# Fitting a nanobody to shikimate kinase

This site on bacterial shikimate kinase posed a mixed chemical problem. Its helices and loops placed aromatic and aliphatic side chains among charged ones, so a binder had to cover greasy surface while leaving the polar groups in water or giving them new partners.

Target sequence: MPKQKLIIIAGSPCVGKTTVSQKLYTSYENSAYFDGDWAWCVNPFSVDDPRLRNGDKTMSFALSTYLNSGFDYVFFSSVVVVDKTIREAILKDITAKDYSVIGITLTCSEETLCERHKKRGDANECSFFWLHLKPHEGDYVINTDHKSVQKIVDEIKVIVDSL

Starting nanobody (VHH, 124 residues): QVQLVESGGGLVQPGGSLRLSCAASGFDFEYYIMNWVRQPPGKGLEWVSGISPDGSLTVYADSVEGRFTIIRDNDKKMVYLQMTSLKTEDTAVYYCAKDTFAYGRSSGSPYDHEGQGTQVTVSS

Predicted starting complex, target first:
Amino acid sequence: MPKQKLIIIAGSPCVGKTTVSQKLYTSYENSAYFDGDWAWCVNPFSVDDPRLRNGDKTMSFALSTYLNSGFDYVFFSSVVVVDKTIREAILKDITAKDYSVIGITLTCSEETLCERHKKRGDANECSFFWLHLKPHEGDYVINTDHKSVQKIVDEIKVIVDSL
Amino acid sequence: QVQLVESGGGLVQPGGSLRLSCAASGFDFEYYIMNWVRQPPGKGLEWVSGISPDGSLTVYADSVEGRFTIIRDNDKKMVYLQMTSLKTEDTAVYYCAKDTFAYGRSSGSPYDHEGQGTQVTVSS
């Protein structure tokens, strides 16, 4: 019997995680998707707001809920899970059992990141901090330079379907 | 009001060392990623290094990795850049900048500096 799968799509802001994840989850039956950025959808938003320190708990709870609800494929996109310590903390607090974790890190050149940022229409430049962090050990690393969204989705599906 | 004040620059010979300092005020410093960026003569800003809020993660541009070390002191609201093995191509005005991508949400520029910077000149 195939185990439930938690598929983590990690990477810098503007690398394309959300667009890729939305196409991915709709291409699998009995799937769910949680965008880690939803943990920060508060108004007003401020980095200084101490209540945002609970975002990891929000992520763990949502993932637990989907896994315990019986979705075979749970997709999770997040910037912060490039970091080992943050990822391990989120995974540790997941209350579901008997699922496998597939980690995927999307990357690109600085030039590509900036081009994608400008295309989004944000007033701000891209942060390079998360782009330069070493991908989590054991992640499949996919370079997104010069690839269509569908090609990236297809590469990820090969990985997910083979495990 | 956000203020970032850089200091510690100077004239050094190739192979020399400098320690840059950045004093931060006007925001909750301990919750922000902090960056060093630099502007070489006649060029635009380039990112040099970044450090996570608790100091546990540090990242460096390829051109400075192994030579530069970013450090923060959250009690004193300071960020430092320890530079060693300096090269002529390290000549630039250095700025510290707070990063707005904490928690992975975009709102601002990692090159958005507030201070005057500090000049580093590496020449024989």

All structures and effects on binding described here were computed, and none was measured. Residues are numbered sequentially along each chain, without an antibody numbering scheme.

In the starting model, the first of the nanobody's binding loops, CDR1, lay against target Val47, Asp48 and Arg53. Binder Ile33, Trp47, Leu57 and Val59 covered a patch formed by target Phe129, Trp130, His132 and Leu133. The long CDR3 reached target Pro13, Trp40, Phe45 and the stretch from Glu125 to Phe128. Each variant was made from, and compared with, the best design so far, called the incumbent.

## G108L

The CDR3 substitution G108L left predicted affinity about the same and was not kept. Binder Gly108 had only brushed target Asn124 and Glu125, and the leucine found no consistent partner. A hydrophobic side chain generally helps only when it has a surface to cover.

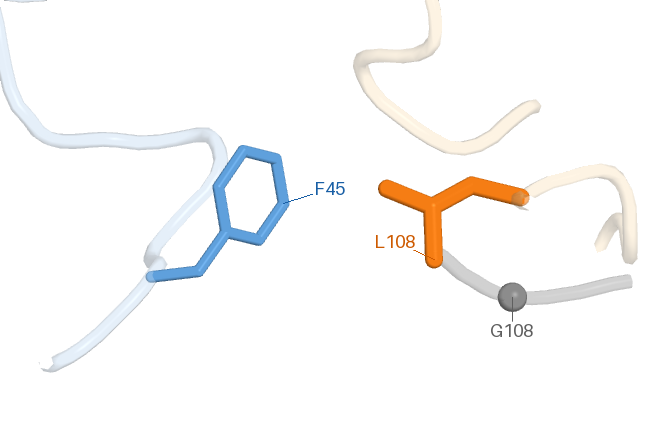
G108L with target Phe45, the old binder laid onto the new pose; the old side chain is gray, the new one orange and the target blue. Each close-up shows one of several predicted models, with close polar atoms joined by dashes; the text counts only contacts that most of the models share.

## V59W

Computed binding went down sharply with V59W, on the strand following CDR2. Binder Val59 had rested against target Phe129, His132 and Leu133, whereas the tryptophan variant could not be placed reliably on the target. The large indole probably did not fit where a compact valine had, and Val59 stayed.

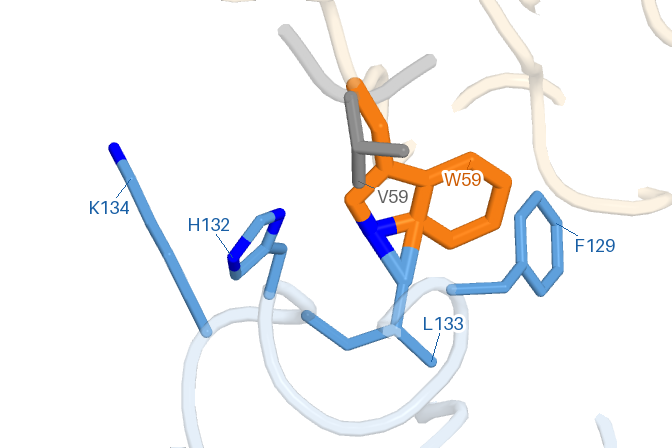
V59W with target Phe129, His132, Leu133 and Lys134.

## I33R

I33R, in CDR1, was predicted to be very harmful. Binder Ile33 had lain against the rings of target Phe129 and Trp130, and with arginine no dependable binding arrangement emerged. Arginine can stack on aromatic rings, but here its length and the cost of taking its charge out of water probably outweighed any such benefit.

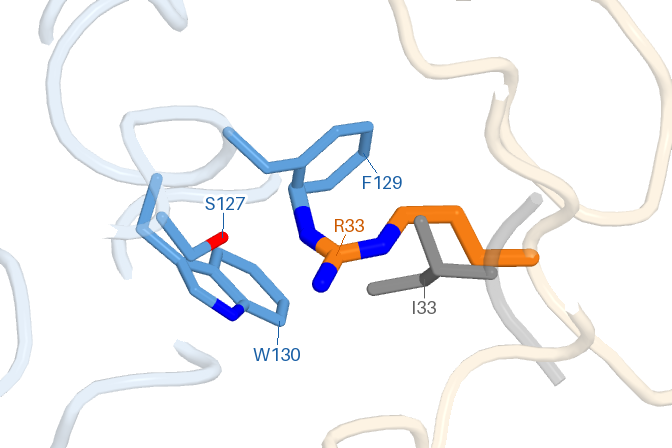
I33R with target Ser127, Phe129 and Trp130.

## G108H

G108H was predicted to be harmless but no improvement, so the starting design remained the incumbent. The histidine grazed target Glu125, much as glycine had, and elsewhere binder Asp28 lost its packing against target Asp48. Since neither leucine nor histidine made a difference, this position appeared to offer room but little for a side chain to hold.

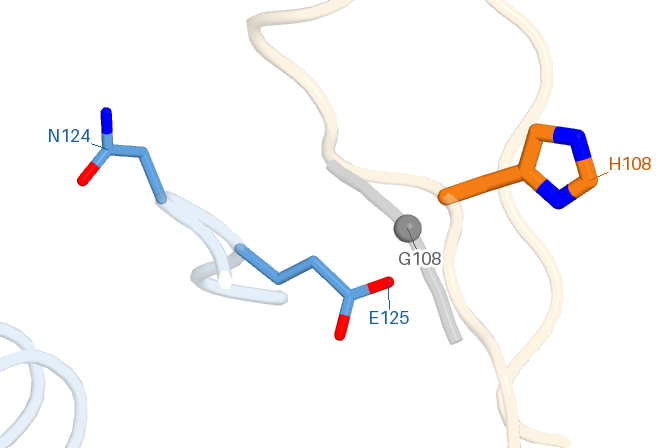
G108H with target Asn124 and Glu125.

## L57W

Predicted affinity fell with L57W in CDR2. Binder Leu57 had packed against target Asp83 and Leu133. The tryptophan hydrogen-bonded to that aspartate and touched target Leu133 and Lys134, but the nanobody shifted. Binder Asp28 left target Asp48 for a salt bridge with target Arg53, and binder Tyr32 traded its packing against target Val47 for a hydrogen bond to that residue's backbone. The bulkier ring may have forced a poorer overall fit that the new polar contacts could not repay.

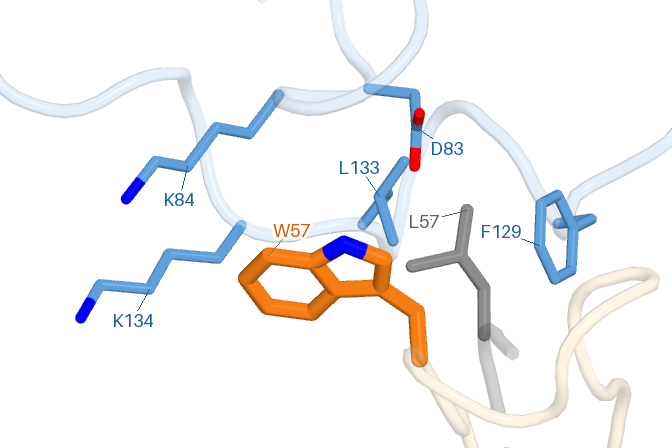
L57W with target Asp83, Lys84, Phe129, Leu133 and Lys134.

## Y103R

With Y103R in CDR3, computed binding was essentially unchanged, and the incumbent stood. Binder Tyr103 had made a backbone hydrogen bond to target Trp40 and nestled among target Trp40, Val47, Leu52 and Arg53. Arginine only skimmed target Trp40 and Val80. The nanobody repositioned, however, pairing binder Asp28 with target Arg53 instead of Asp48 and bringing binder Trp47 onto target Phe129. These gains may have offset the local loss.

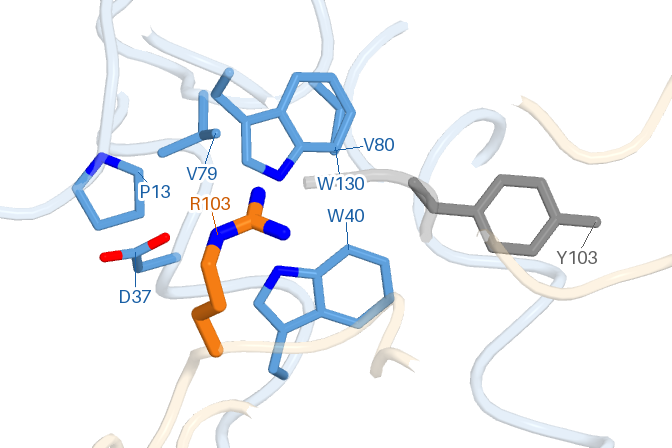
Y103R with target residues including Trp40 and Val80, the old binder laid onto the new pose.

## Y111W

Y111W, late in CDR3, was expected to enhance affinity, and this variant became the incumbent. Its local contacts did not explain the gain: binder Tyr111 had packed against target Glu125 and Phe128, while the tryptophan made only glancing contact with target Asn124. The benefit may have arisen elsewhere, as binder Tyr31 settled onto target Val47 and Asp48 and binder Leu57 reached target Phe129, although binder Tyr32 lost its hydrogen bond to target Asp48.

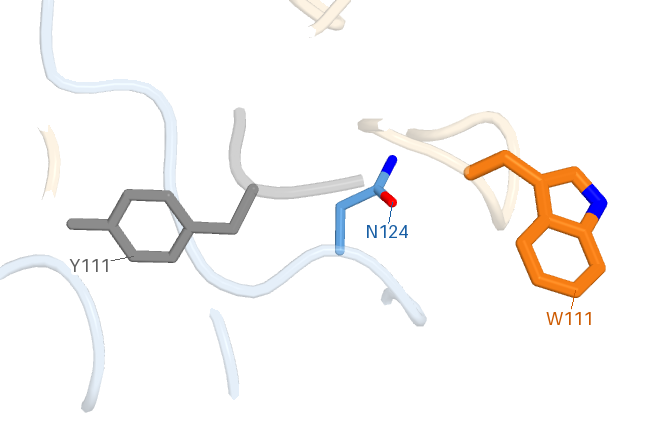
Y111W with target Asn124, the old binder laid onto the new pose.

## V59M

Made on the new incumbent, V59M was computed to be strongly unfavorable. Valine's packing against target Phe129, His132 and Leu133 gave way to a complex that could not be modelled with confidence. Methionine is hydrophobic and flexible, but longer and unbranched, which suggested that shape mattered here as well as greasiness.

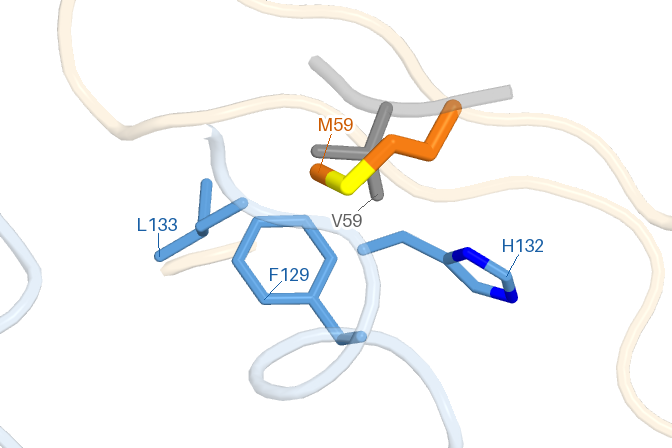
V59M with target Phe129, His132 and Leu133.

## R105F

Predicted affinity fell steeply with R105F in CDR3. Binder Arg105 had hydrogen-bonded to the backbone of target Trp40 and leaned on target Phe45. Phenylalanine, whose ring cannot donate such a bond, merely brushed target Asp37. The nanobody also moved, separating binder Phe101 from target Val80 and binder Tyr103 from target Phe45 and Val47, so the damage seemed to spread along the loop.

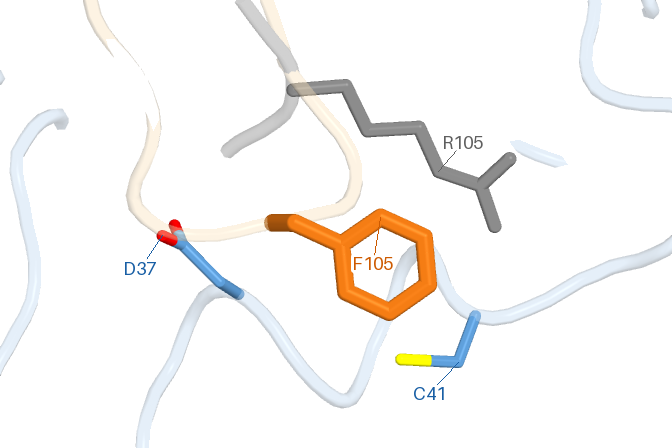
R105F with target Asp37 and Cys41, the old binder laid onto the new pose.

## V59F

V59F was expected to reduce affinity greatly. Once more, replacing the valine that sat against target Phe129, His132 and Leu133 left no trustworthy model of the complex. Tryptophan, methionine and phenylalanine are all larger than valine, so the simplest reading was that the partners approached too closely here to admit extra bulk.

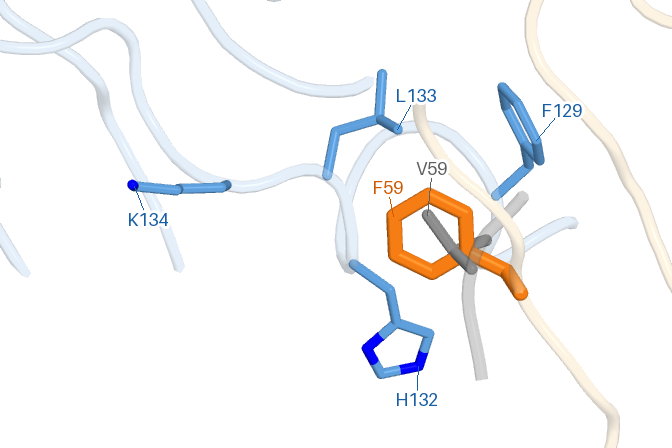
V59F with target Phe129, His132, Leu133 and Lys134.

## R105G

Computed binding went down with R105G. Glycine lost the arginine's hydrogen bond to the backbone of target Trp40 and scarcely reached target Phe45. Binder Tyr103 exchanged target Phe45 for Arg53, while binder Tyr31 and Phe101 came off target Val47 and Val80, respectively. Both substitutions at position 105 pointed to the value of arginine's reach and polar tip, and a misplaced ring was apparently more disruptive than an empty space.

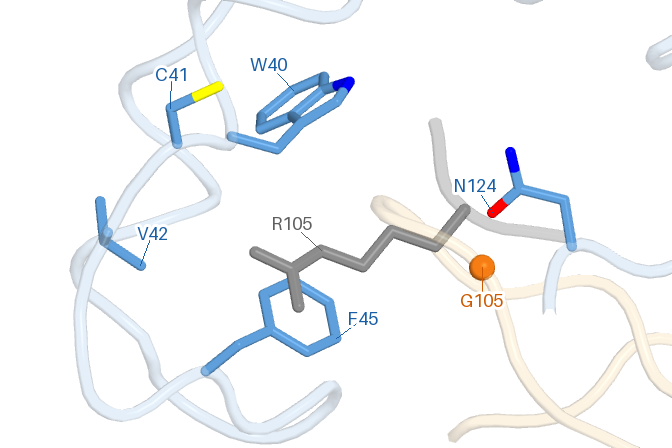
R105G with target Trp40, Cys41, Val42, Phe45 and Asn124.

## N35Y

N35Y, at the base of CDR1, was computed to be unfavorable. Binder Asn35 had hardly touched target Phe129, whereas tyrosine packed against that ring and hydrogen-bonded to target Ser127. Yet the nanobody shifted. Binder Tyr32 regained its hydrogen bond to target Asp48, but binder Tyr31 left target Val47 and Asp48, and binder Leu57 left target Phe129. The tyrosine probably made its contacts at the expense of the wider fit.

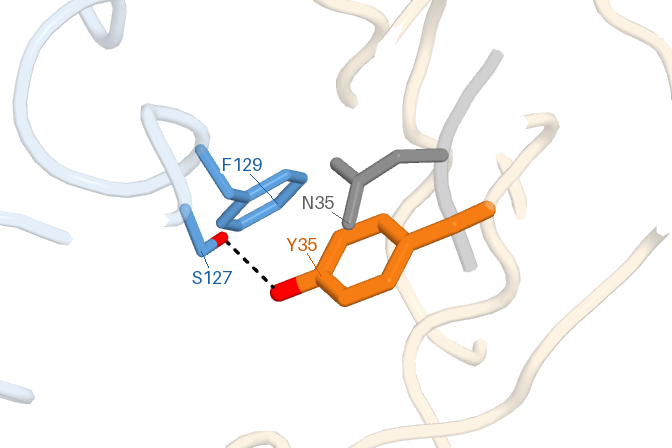
N35Y with target Ser127 and Phe129.

## Y103G

Y103G was predicted to be harmful. In the incumbent, binder Tyr103 lay against target Trp40, Phe45, Val47 and Leu52, while glycine only grazed target Trp40 and Val80. In the altered pose, binder Ala102 and Arg105 picked up packing on target Val47 and Trp40, but binder Tyr31 and Phe101 lost contacts. Arginine had been tolerated here in the starting design, so the ring itself may have mattered less than having a substantial side chain and a less flexible backbone.

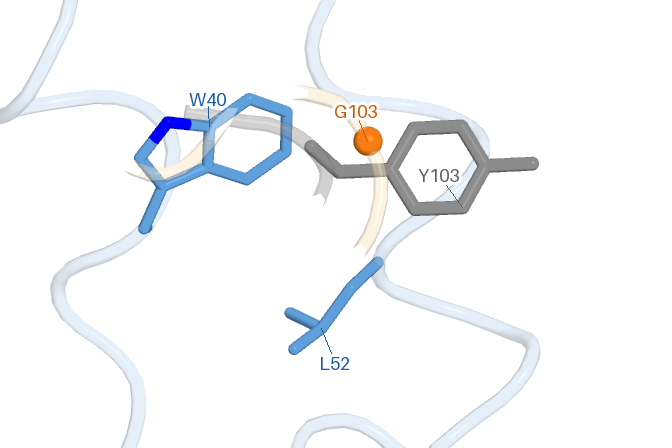
Y103G with target Trp40 and Leu52, the old binder laid onto the new pose.

## G50V

A large fall in predicted affinity followed G50V, at the start of CDR2. Binder Gly50 had been in faint contact with target Phe129, and the valine variant had no reliable placement. Glycine may have been valuable for the space it left, either for the target's ring or for neighboring binder side chains.

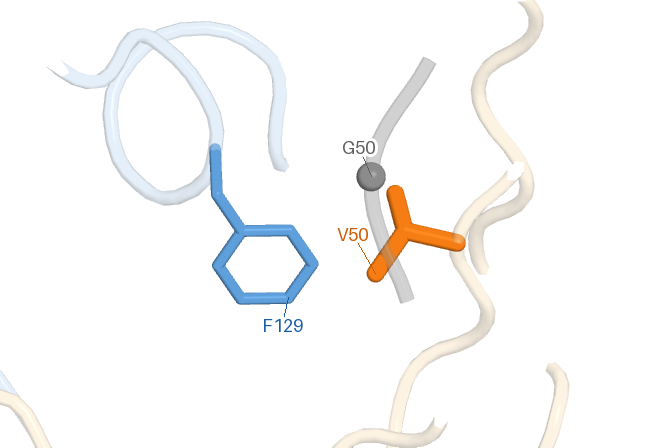
G50V with target Phe129.

## P110G

Predicted affinity rose with P110G in CDR3, which was carried forward alongside Y111W. In the incumbent, binder Pro110 had only brushed target Ala123, and glycine lay lightly against target His117, Asn124, Glu125 and Ser127. The clearer changes were nearby: binder Thr100 and the backbone of binder Gly108 hydrogen-bonded to target Asn124, and binder Ser106 to target Asp37. Removing proline's backbone constraint plausibly let the loop settle against these polar groups, compensating for lost packing on target Pro13, Val47 and Phe129.

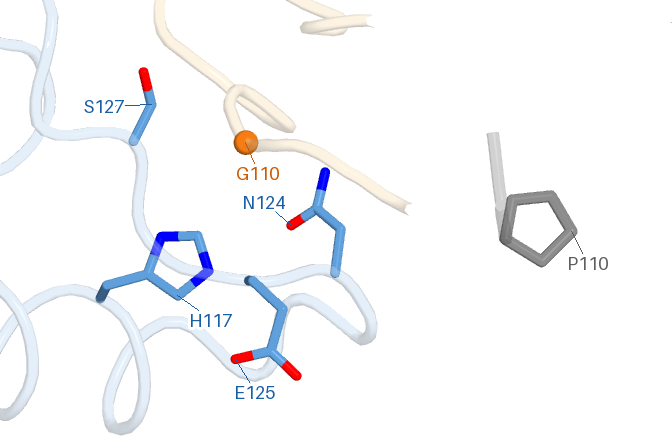
P110G with target His117, Asn124, Glu125 and Ser127, the old binder laid onto the new pose.

## S106Y

S106Y, in the middle of CDR3, was expected to reduce affinity. Binder Ser106 had tucked against target Pro13 and hydrogen-bonded to target Asp37 through both backbone and side chain. Tyrosine kept only a light touch on that proline. Binder Phe101 regained target Pro13, but binder Gly108 lost its bond to target Asn124. Although tyrosine also has a hydroxyl, it probably held the group too far out to replace serine's.

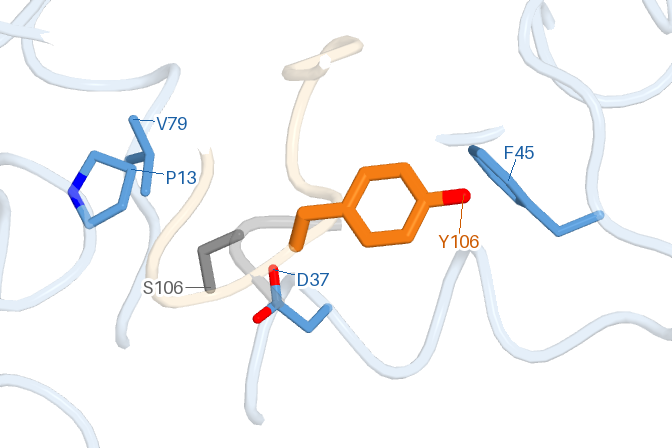
S106Y with target Pro13, Asp37, Phe45 and Val79.

## D28T

Computed binding went up with D28T in CDR1, and this variant became the incumbent. Binder Asp28 had pressed its negative charge close to that of target Asp48. Threonine kept the packing and hydrogen-bonded to the same aspartate through its backbone and hydroxyl, likely turning a repulsion into an attraction. Binder Tyr31 also gained packing on target Val47 and Pro50, and binder Tyr32 on target Asp48, though binder Thr100 lost its bond to target Asn124.

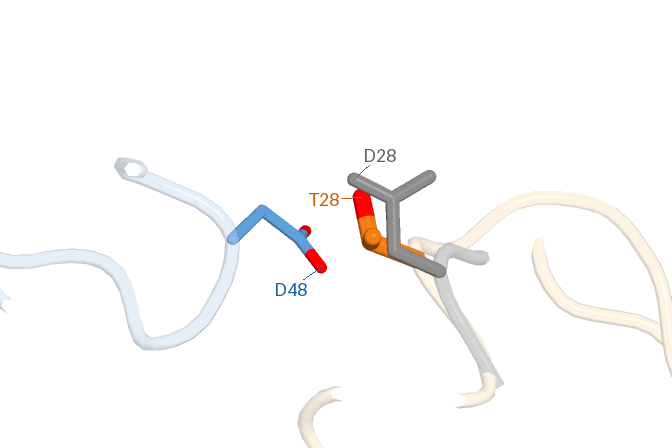
D28T with target Asp48.

## F101Y

F101Y, in CDR3, was computed to be neutral and was not kept. Binder Phe101 had sat among target Pro13, Val79, Val80 and Trp130, and tyrosine retained all but Val80. Its hydroxyl gained no hydrogen bond to the target, suggesting that the shared ring did the useful work.

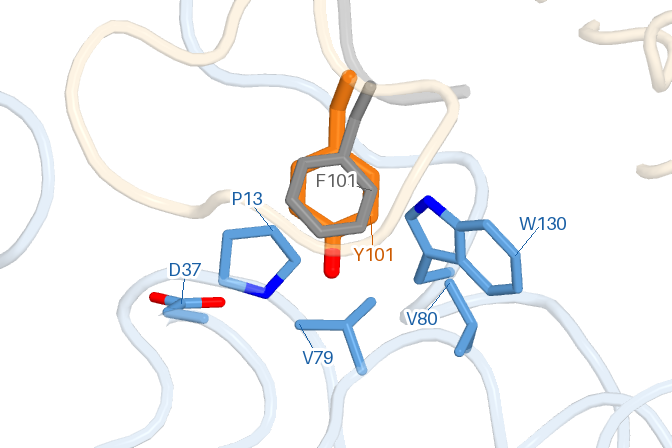
F101Y with target Pro13, Asp37, Val79, Val80 and Trp130.

## The resulting design

The best design overall carried D28T, P110G and Y111W. Its computed binding was far better than that of the start, and its interface was predicted with confidence.

Final sequence: QVQLVESGGGLVQPGGSLRLSCAASGFTFEYYIMNWVRQPPGKGLEWVSGISPDGSLTVYADSVEGRFTIIRDNDKKMVYLQMTSLKTEDTAVYYCAKDTFAYGRSSGSGWDHEGQGTQVTVSS

In this model, binder Trp111 packed against target Glu125 and Ser127 and hydrogen-bonded to the backbones of target Glu125 and Cys126. These contacts were absent when the tryptophan was introduced, a reminder that a residue's role can change with its surroundings.

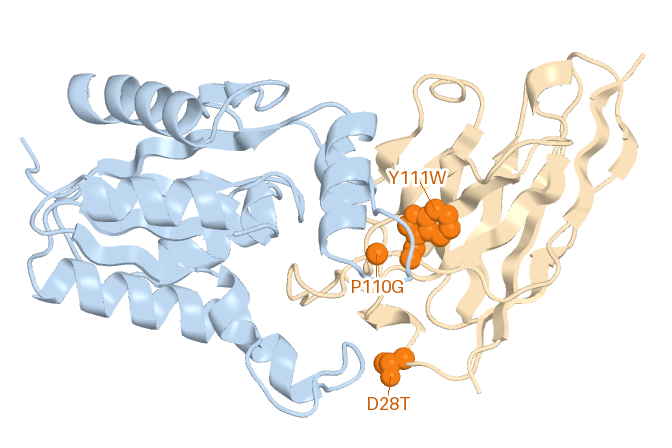
The whole final complex, with the target pale blue, the binder pale orange and the side chains that differ from the start as orange spheres.

## What this target wants from a binder

Around target Phe129, Trp130, His132 and Leu133, the predictions favored a closely fitting hydrophobic surface: binder Ile33, Leu57 and especially Val59, beside the untested Trp47, with Gly50 and Asn35 kept small. Every attempt to add bulk or charge there lowered computed binding. Opposite target Asp48, they favored a neutral hydrogen-bond donor, threonine, over an acid at binder position 28, with binder Tyr31 and Tyr32 packed alongside.

In the binder's CDR3, the predictions supported an aromatic ring at 101, a substantial side chain at 103, arginine at 105 near target Trp40 and Phe45, and a small serine at 106 for target Asp37. They preferred glycine to proline at 110 and tryptophan to tyrosine at 111, while enlarging 108 brought nothing. On this computed evidence, the things to avoid were crowding the target's Phe129 patch, placing negative charge beside its Asp48, and replacing the binder's well-placed hydrogen-bond donors with bulky rings.